Fitting a minibinder to a ribonucleotide reductase activating protein

A surface made largely of loops poses an awkward chemical problem. It exposes backbone groups that are content to hydrogen-bond with water, and it scatters its hydrophobic side chains among charged ones. A binder has to cover the oily parts while offering new partners to the polar groups it buries. That is the task at this site on the bacterial anaerobic ribonucleoside-triphosphate reductase-activating protein. Every structure and binding outcome here is predicted, and none is measured.

The target sequence is: MNGKKESVSIAGVKKHTTVNGPGVRYTVFMQGCEHGCKGCHNPETHDPDGGKTIPVKELIDDILATKYIDGVTLSGGDPLLQADQCRDIAEALKSKGLNIWLYSGFTFDEVIEGKAGEAAREVLNFIDVMVDGRFVESLLSEGHIWRGSSNQRLIDVKKSLDAGKIISFDDEFVL

The starting minibinder, 63 residues long, is: MIILKILKKIYKKAARYVGKKFQKNPFKYTDFDDDDDDYEEEEKILIYIALILKAIIIYLENN

A model of the two together, with the target as the first chain:
């Protein structure tokens, strides 16, 4: 029995963006979110039926055809609501040497503990940095790039998995 | 190459500058099949400059 999903629902993409991670990146805004964060920047991505469904291969091909990107950011609503697709996308892109960032309302701890499902845990094997945590309007972050609220963390996923504890991403050492 | 290291530093700083300046809109996107973008003029220009730097860096790495 195969467990792969051949299509992914997305709200859209943003090629050559500087606001969703380091350098210049391709950002995918995946459709669907169940967190209900007050003051969310992307409320139109919350409806799981509101996006466009495209073949996963077509998305991967478009990303790989995009020149002059440092990496890919999976964002939108919550990509982990489509964890099978995220895993397959991240695995394919990682195999091509691309740096992968993931934004999710689930915390790293919740994903490790299986609270977002087994496929979501598998996604972490292919993610370089996770920006975790639900957007909290009262904690709106100013002066911290790549985070919407101060409760969100930039997590070096591989180092954290290897160490068995959360290790923060430090961009002084990414280069 | 010292020149390549300098260019990479400039590129990193340029991309971060643009990101910090425009981070208020981190969730803007376009349809997957749509070639239009909705970047503001200044953001678009600054991104284009960063891409030129990236292209130069890639050329130097390969030659």
């Amino acid at each position: 029995m195969n467990g792969k999903k051949e299509s992914v629902s997305i709200a859209g993409v943003k090629k050559h963006t500087t606001v969703n991670g380091p350098g210049v990146r391709y950002t995918v805004f995946m459709q669907g979110c169940e967190h209900g964060c007050k003051g969310c920047h992307n409320p139109e991505t919350h409806d799981p039926d509101g996006g466009k469904t495209i073949p996963v291969k077509e998305l991967i091909d478009d990303i790989l055809a995009t020149k002059y990107i440092d990496g890919v950011t999976l964002s939108g609503g919550d990509p982990l609501l489509q964890a099978d697709q995220c895993r397959d996308i991240a695995e394919a892109l990682k195999s091509k040497g691309l740096n992968i960032w993931l934004y999710s309302g689930f915390t790293f701890d919740e994903v490790i503990e299986g609270k977002a499902g087994e496929a979501a845990r598998e996604v972490l094997n292919f993610i370089d940095v996770m920006v975790d945590g639900r957007f909290v309007e009262s904690l709106l972050s100013e002066g911290h790039i790549w985070r919407g609220s101060s409760n969100q963390r930039l997590i070096d996923v591989k180092k954290s998995l290897d160490a068995g504890k959360i290790i923060s991403f430090d961009d002084e050492f990414v280069l | 190459m010292i020149i390549l290291k300098i260019l990479k530093k400039i590129y990193k700083k340029a991309a971060r500058y643009v990101g910090k300046k425009f981070q208020k809109n981190p969730f803007k996107y376009t349809d997957f099949d749509d070639d239009d973008d909705d970047y503001e003029e200044e953001e678009k220009i600054l991104i284009y400059i960063a891409l030129i730097l990236k292209a130069i860096i890639i050329y130097l790495e390969n030659n």

The binder meets the target with two helices and the long loop between them. A script picks mutations in the binder, and each candidate is compared with the parent sequence, meaning the best design up to that point.

The first candidate carries Ala15Arg in helix 1, and predicted affinity decreases sharply. In the parent, the alanine's methyl group rests against target Gly23. With arginine, the calculation cannot place the binder with any confidence. The likely reason is that a helix lying this close to the target's backbone has no room for a long, charged side chain. The alanine stays.

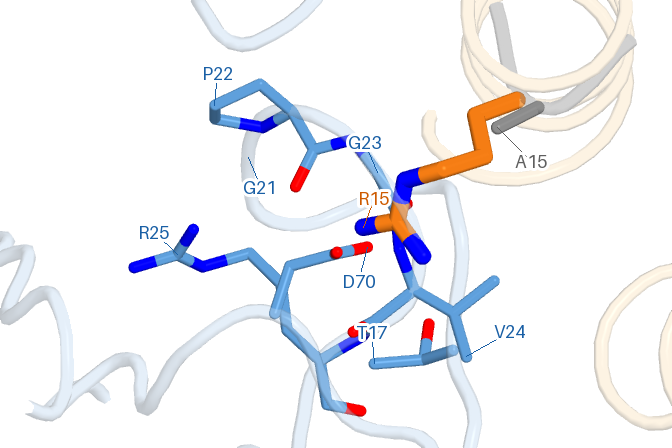
Ala15Arg laid onto the earlier design's pose near target Gly23, Val24 and Asp70, with the old side chain gray, the new one orange and target residues blue. The close-ups each come from a single predicted structure, whose polar contacts are dashed; the text counts only contacts that most of the models share.

Phe27Leu in the loop, together with Leu51Ile in helix 2, is disfavored by the calculation. The phenylalanine lies against target Phe29, His41 and Asn42, whereas leucine turns to Tyr103 and Phe135 and hydrogen-bonds to Asn42 through its backbone. Ile51 keeps target His16 but exchanges Val24 for Tyr68. Binder Tyr29 also loses its hydrogen bond to target Glu44. The loop seems to settle less well, though either mutation could be responsible, and both are dropped.

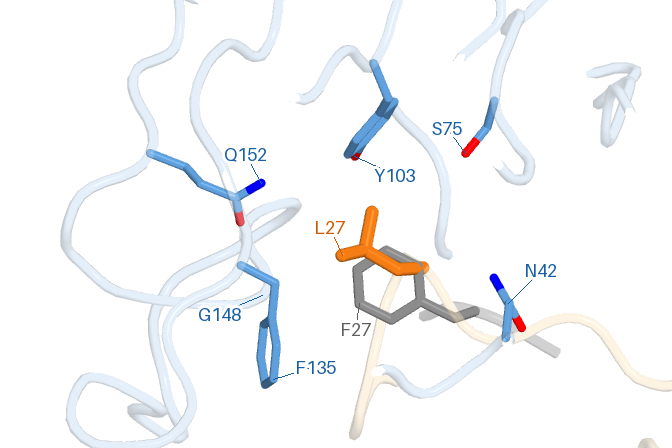
Phe27Leu, with the old binder laid onto the new pose, near target Asn42, Tyr103 and Phe135.

With Arg16Tyr in helix 1 and Ala50Leu in helix 2, computed binding goes up. Tyrosine gives up the arginine's salt bridge to target Asp171, keeps Ile145 and adds Phe173, while binder Lys12 takes over the pairing with Asp171. Leu50 reaches firmly onto target Val24, which alanine only grazes. Both mutations cover hydrophobic surface, a plausible source of the gain, but their shares cannot be separated here. This candidate becomes the parent sequence.

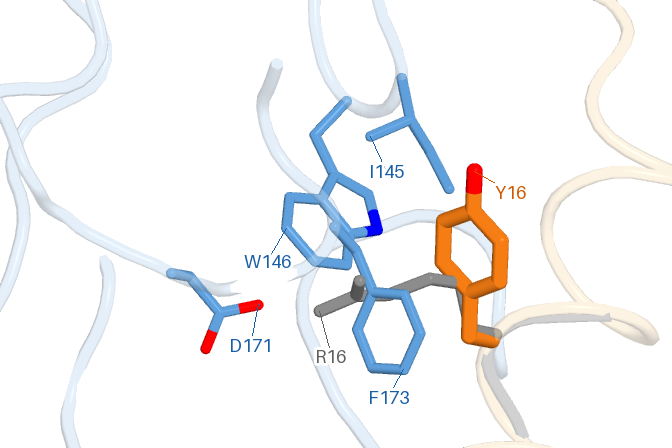
Arg16Tyr beside target Ile145, Trp146, Asp171 and Phe173.

Combining Lys12Leu in helix 1 with Leu51Ala in helix 2 gives a candidate that comes out behind in the prediction. Leu12 touches target Val174 in place of Asp171 and Phe173, and the shortened side chain at 51 leaves target His16 for Tyr68. The whole binder shifts, and its Tyr16 comes away from target Phe173. Changing a support on each helix at once may unsettle the fit. Neither mutation is kept.

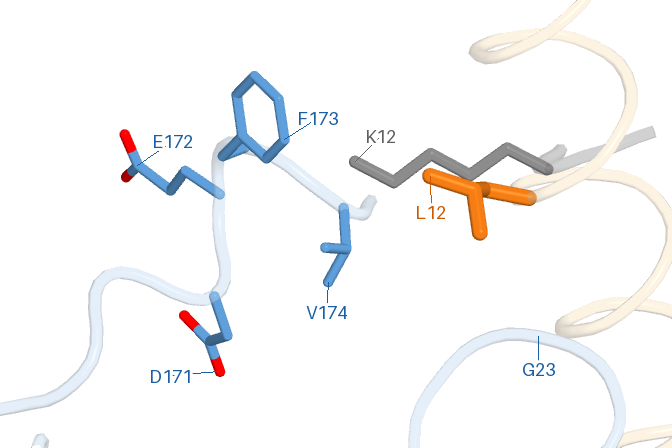
Lys12Leu near target Asp171, Phe173 and Val174.

Next comes Pro26Gln in the loop, and the modelled interface improves. Proline offers a backbone hydrogen bond to target Asn20, but its ring has no polar group to contribute. Glutamine preserves that bond, lies against target Val19, and adds hydrogen bonds to the Val19 backbone and to Tyr103. Its amide can both donate and accept, which probably suits this polar spot. The gain belongs to this mutation alone, and it joins the parent sequence.

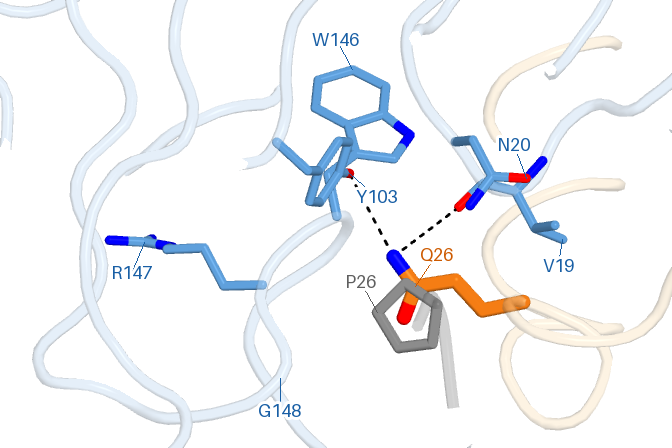
Pro26Gln among target Val19, Asn20 and Tyr103.

Predicted affinity decreases when Tyr39Val in the loop accompanies Ala55Val in helix 2. The tyrosine lies along target Lys14 and His16 and hydrogen-bonds to the His16 backbone. Valine, shorter and without a hydroxyl, retains only Lys14. Position 55 still meets target Tyr68, although binder Leu51 no longer does. The loss of the tyrosine's reach is the more obvious suspect, but it is not tested alone. The parent stands.

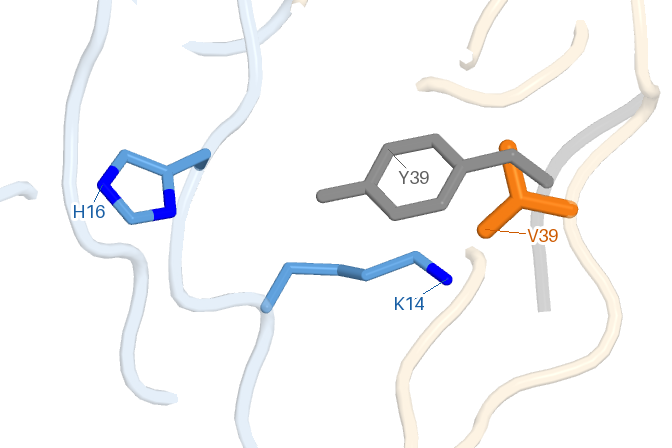
Tyr39Val next to target Lys14 and His16.

Val18Ile, in helix 1, leaves computed binding essentially unchanged. Both branched side chains rest on target Thr18, and the extra carbon finds no new partner. Valine is retained.

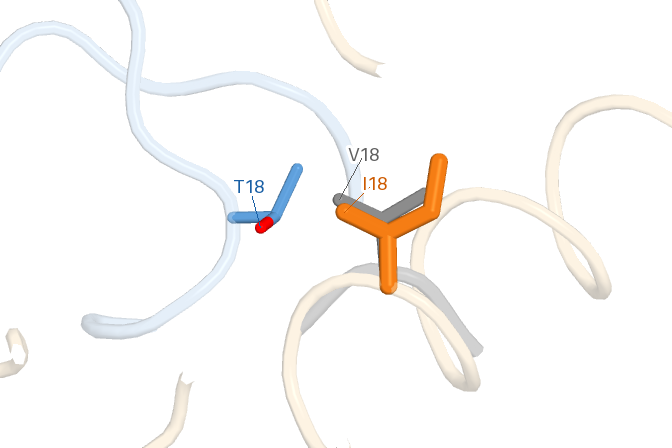
Val18Ile against target Thr18.

Farther along that helix, Phe22Tyr comes out level in the prediction. Either ring only brushes target Val19, so the added hydroxyl apparently has little to work with at this fringe. The mutation is not taken up.

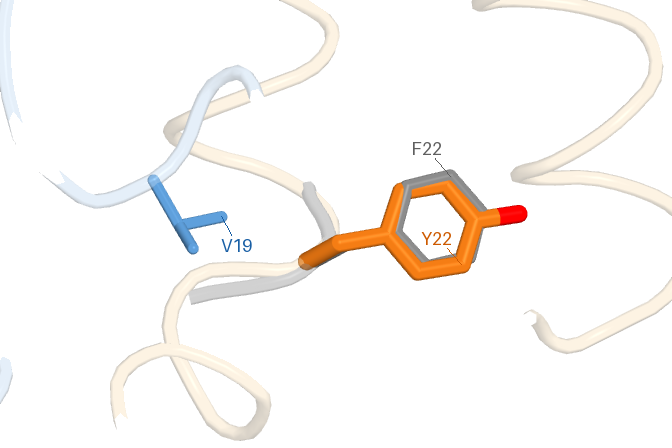
Phe22Tyr near target Val19.

Under Gln23Gly in the loop and Ala55Leu in helix 2, the modelled interface deteriorates. Glutamine hydrogen-bonds to the backbone of target His144, while glycine merely skims Val19 and may also make the loop more flexible. Leu55 stays on target Tyr68, and binder Leu51 again loses that contact. A new salt bridge from binder Asp36 to target Lys14 does not make up the difference. The cost cannot be pinned on one mutation, and both are set aside.

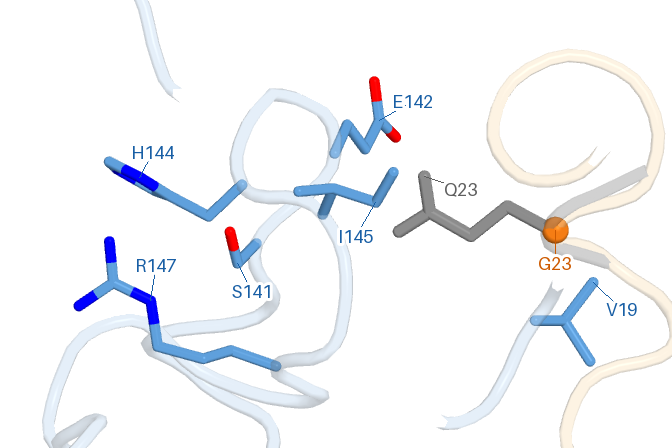
Gln23Gly near target Val19, His144 and Ile145.

Tyr16Arg restores the original helix 1 residue, alongside Asp31Asn in the loop, and predicted affinity holds steady. Arginine now lies on target Ile145 and Phe173 just as tyrosine does, presumably using the hydrocarbon part of its side chain. Position 31 hardly reaches target Ala11 in either form, and binder Lys12 loses its salt bridge to target Asp171. An aromatic ring thus seems optional at 16, which hints, without proving it, that Leu50 supplied much of the earlier gain. The parent keeps Tyr16 and Asp31.

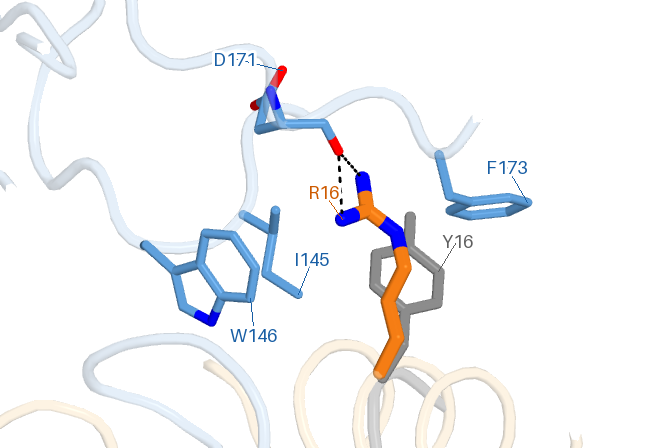
Tyr16Arg beside target Ile145, Asp171 and Phe173.

For Tyr11Leu in helix 1, computed binding goes down. Tyrosine both leans on target Asp70 and hydrogen-bonds to it, whereas leucine makes no consistent contact with the target. A carboxylate is well served by a hydroxyl donor, and a shorter hydrocarbon side chain presumably cannot stand in for one. Tyr11 remains.

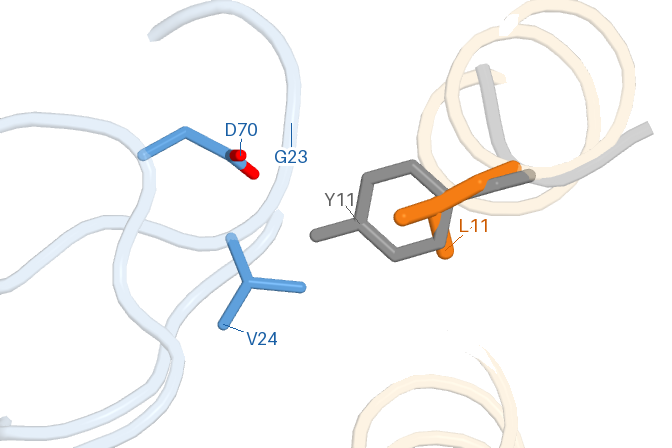
Tyr11Leu near target Gly23, Val24 and Asp70.

The helix 1 pair Ala15Gly and Lys20Arg is neither favored nor disfavored by the calculation. Glycine gives up the contact with target Gly23 and only grazes Thr18, while arginine settles on Ile145, which lysine scarcely reaches. A small loss and a small gain may cancel, or both may be negligible. Position 15 appears to tolerate shrinking far better than growing, but the parent is unchanged.

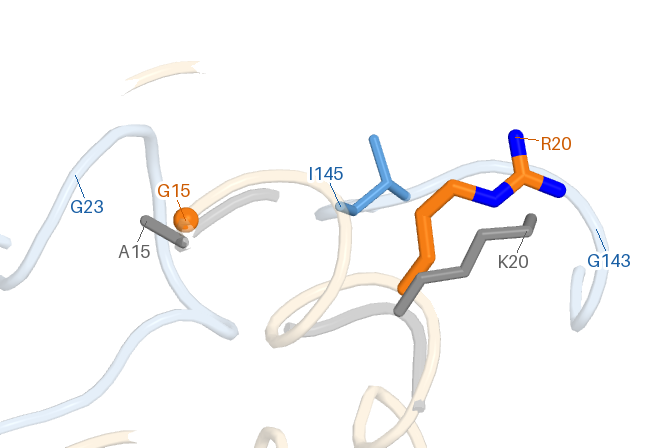
Ala15Gly and Lys20Arg near target Gly23, Gly143 and Ile145.

Lys20Glu in helix 1, with Ile47Leu in helix 2, also makes no clear difference to predicted affinity. Position 20 stays at the edge of target Ile145 despite its reversed charge, and Leu47 loosens the isoleucine's contact with target His16. The salt bridge from binder Lys12 to target Asp171 disappears again, while some packing is gained elsewhere. Both positions look permissive, and neither mutation is carried forward.

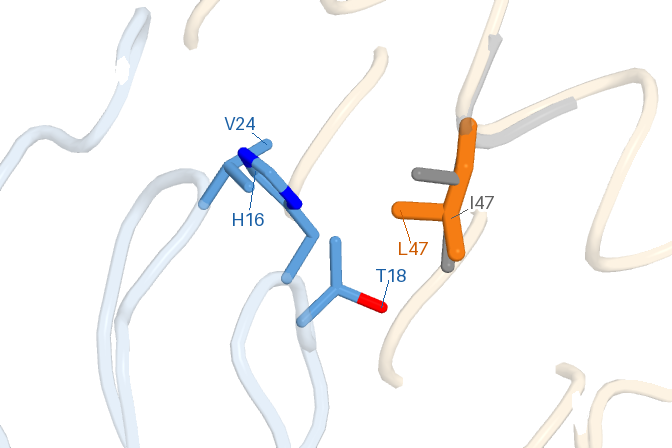
Ile47Leu near target His16, Thr18 and Val24.

A candidate with Lys12Met in helix 1 and Phe32Leu in the loop comes out behind in the prediction. Methionine forfeits the salt bridges to target Asp171 and Glu172, but keeps Phe173 and reaches Pro22 and Gly23. The phenylalanine spans target Ile10, Val13, Ile54, Glu58, Leu59 and Asp62. Leucine gains a backbone hydrogen bond to target Lys15 but loses hydrophobic Ile10, Ile54 and Leu59. An underfilled pocket is a reasonable explanation, although the paired change leaves it uncertain. Both are discarded.

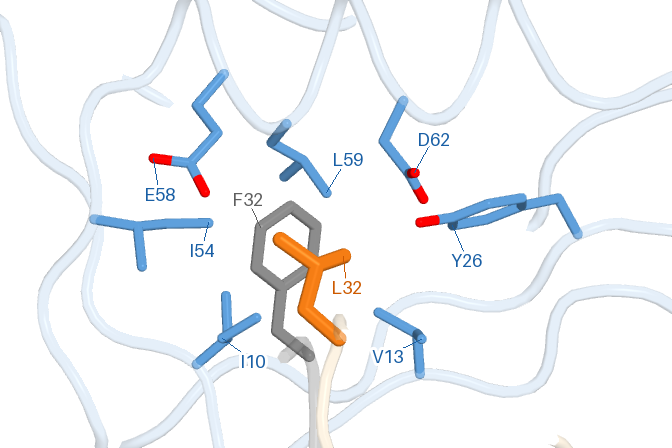
Phe32Leu among target Ile10, Val13, Ile54, Glu58, Leu59 and Asp62.

When Lys12Phe in helix 1 is paired with Ile47Leu in helix 2, the modelled interface is about as good as the parent's. Phe12 abandons target Asp171, Glu172 and Phe173 to lie on Pro22, Gly23 and Asp70, and Leu47 again only skims His16. The lysine's salt bridges therefore look replaceable. That shifts suspicion for the earlier losses toward Leu51Ala and Phe32Leu, though phenylalanine need not behave like leucine or methionine at 12. The parent stays in place.

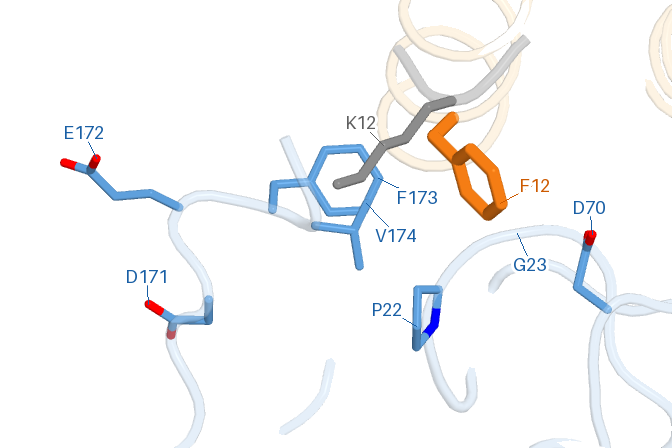
Lys12Phe near target Pro22, Gly23, Asp70, Asp171 and Phe173.

Gly19Gln, in helix 1, is strongly disfavored by the calculation. Glycine makes a backbone hydrogen bond to target Thr18. Glutamine loses it, instead pressing its side chain against Thr18, Val19, Ile145 and Trp146. Farther away, binder Thr30 loses a hydrogen bond to the target Val13 backbone, and binder Lys12 parts from target Asp171. The added bulk probably props the helix away from its seat, so touching more residues need not mean a better fit. Glycine stays.

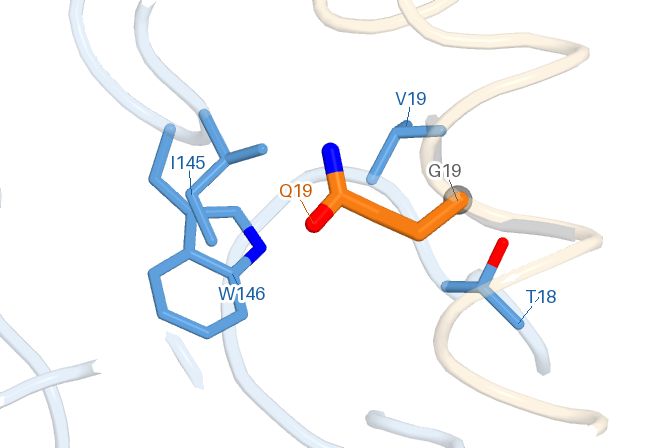
Gly19Gln among target Thr18, Val19, Ile145 and Trp146.

With Ala55Trp in helix 2, computed binding barely moves. The large ring meets target Tyr68, as alanine does, and binder Leu51 loses its own contact there. Position 55 evidently has room for bulk without profiting from it. This suggests that Tyr39Val and Gln23Gly drove the losses in the candidates carrying valine or leucine here. The parent keeps alanine.

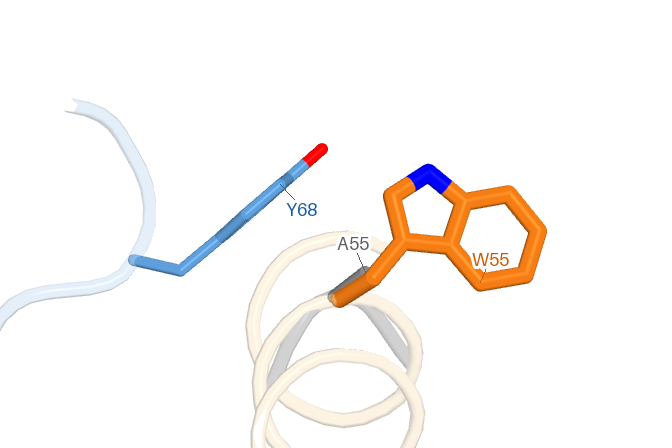
Ala55Trp against target Tyr68.

The loop mutation Asp37Glu ties with the parent in the prediction. Aspartate hardly reaches target Lys14 and Lys15, while the longer glutamate lies against Lys15 and hydrogen-bonds to its backbone. Binder Thr30 meanwhile loses a hydrogen bond to the target Val13 backbone, which may offset the gain. The mutation is not adopted.

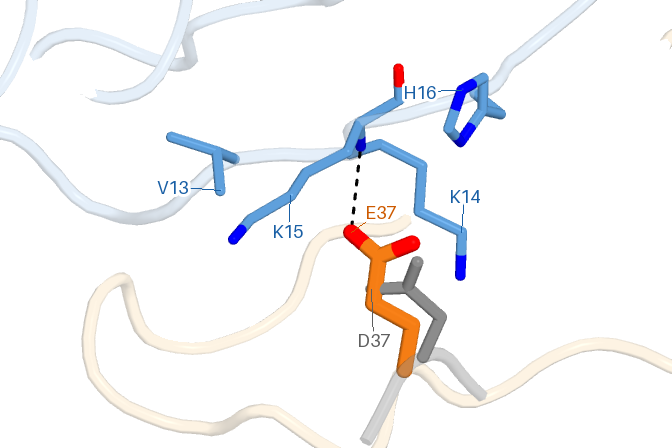
Asp37Glu near target Val13, Lys14, Lys15 and His16.

The best design overall is the starting sequence with Arg16Tyr, Pro26Gln and Ala50Leu. It comes out far ahead of the start in the prediction, with a confidently modelled interface.

Its sequence is: MIILKILKKIYKKAAYYVGKKFQKNQFKYTDFDDDDDDYEEEEKILIYILLILKAIIIYLENN

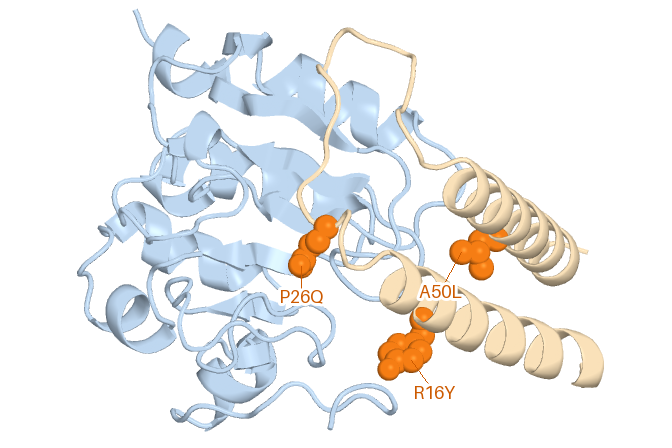
The final complex, with the target pale blue, the binder pale orange and the side chains that differ from the start as orange spheres.

For this target, the predictions favor a helix 1 that sits close to the surface, with a tiny residue at binder position 15 beside target Gly23 and glycine at 19 beside target Thr18. They favor polar side chains with enough reach to find a partner: Tyr11 for target Asp70, and Gln26 for target Tyr103 and the Val19 backbone. On the weaker evidence of paired mutations, they also favor Gln23 and Tyr39 for exposed target backbone, aromatic rings at 27 and 32, and leucines at 50 and 51 to cover target Val24, His16 and Tyr68. Position 16 covers target Ile145 and Phe173 with either tyrosine or arginine.

Binder Tyr29, Thr30, Lys54 and Ile58 also carry the modelled interface, but are never varied. The substitutions tried at 18, 20, 22, 31, 37 and 47 make little predicted difference, as does added bulk at 55, and the charge at 12 appears negotiable. What the predictions argue against is trimming the side chains that fill hydrophobic patches or supply hydrogen bonds and, above all, putting long side chains at 15 or 19.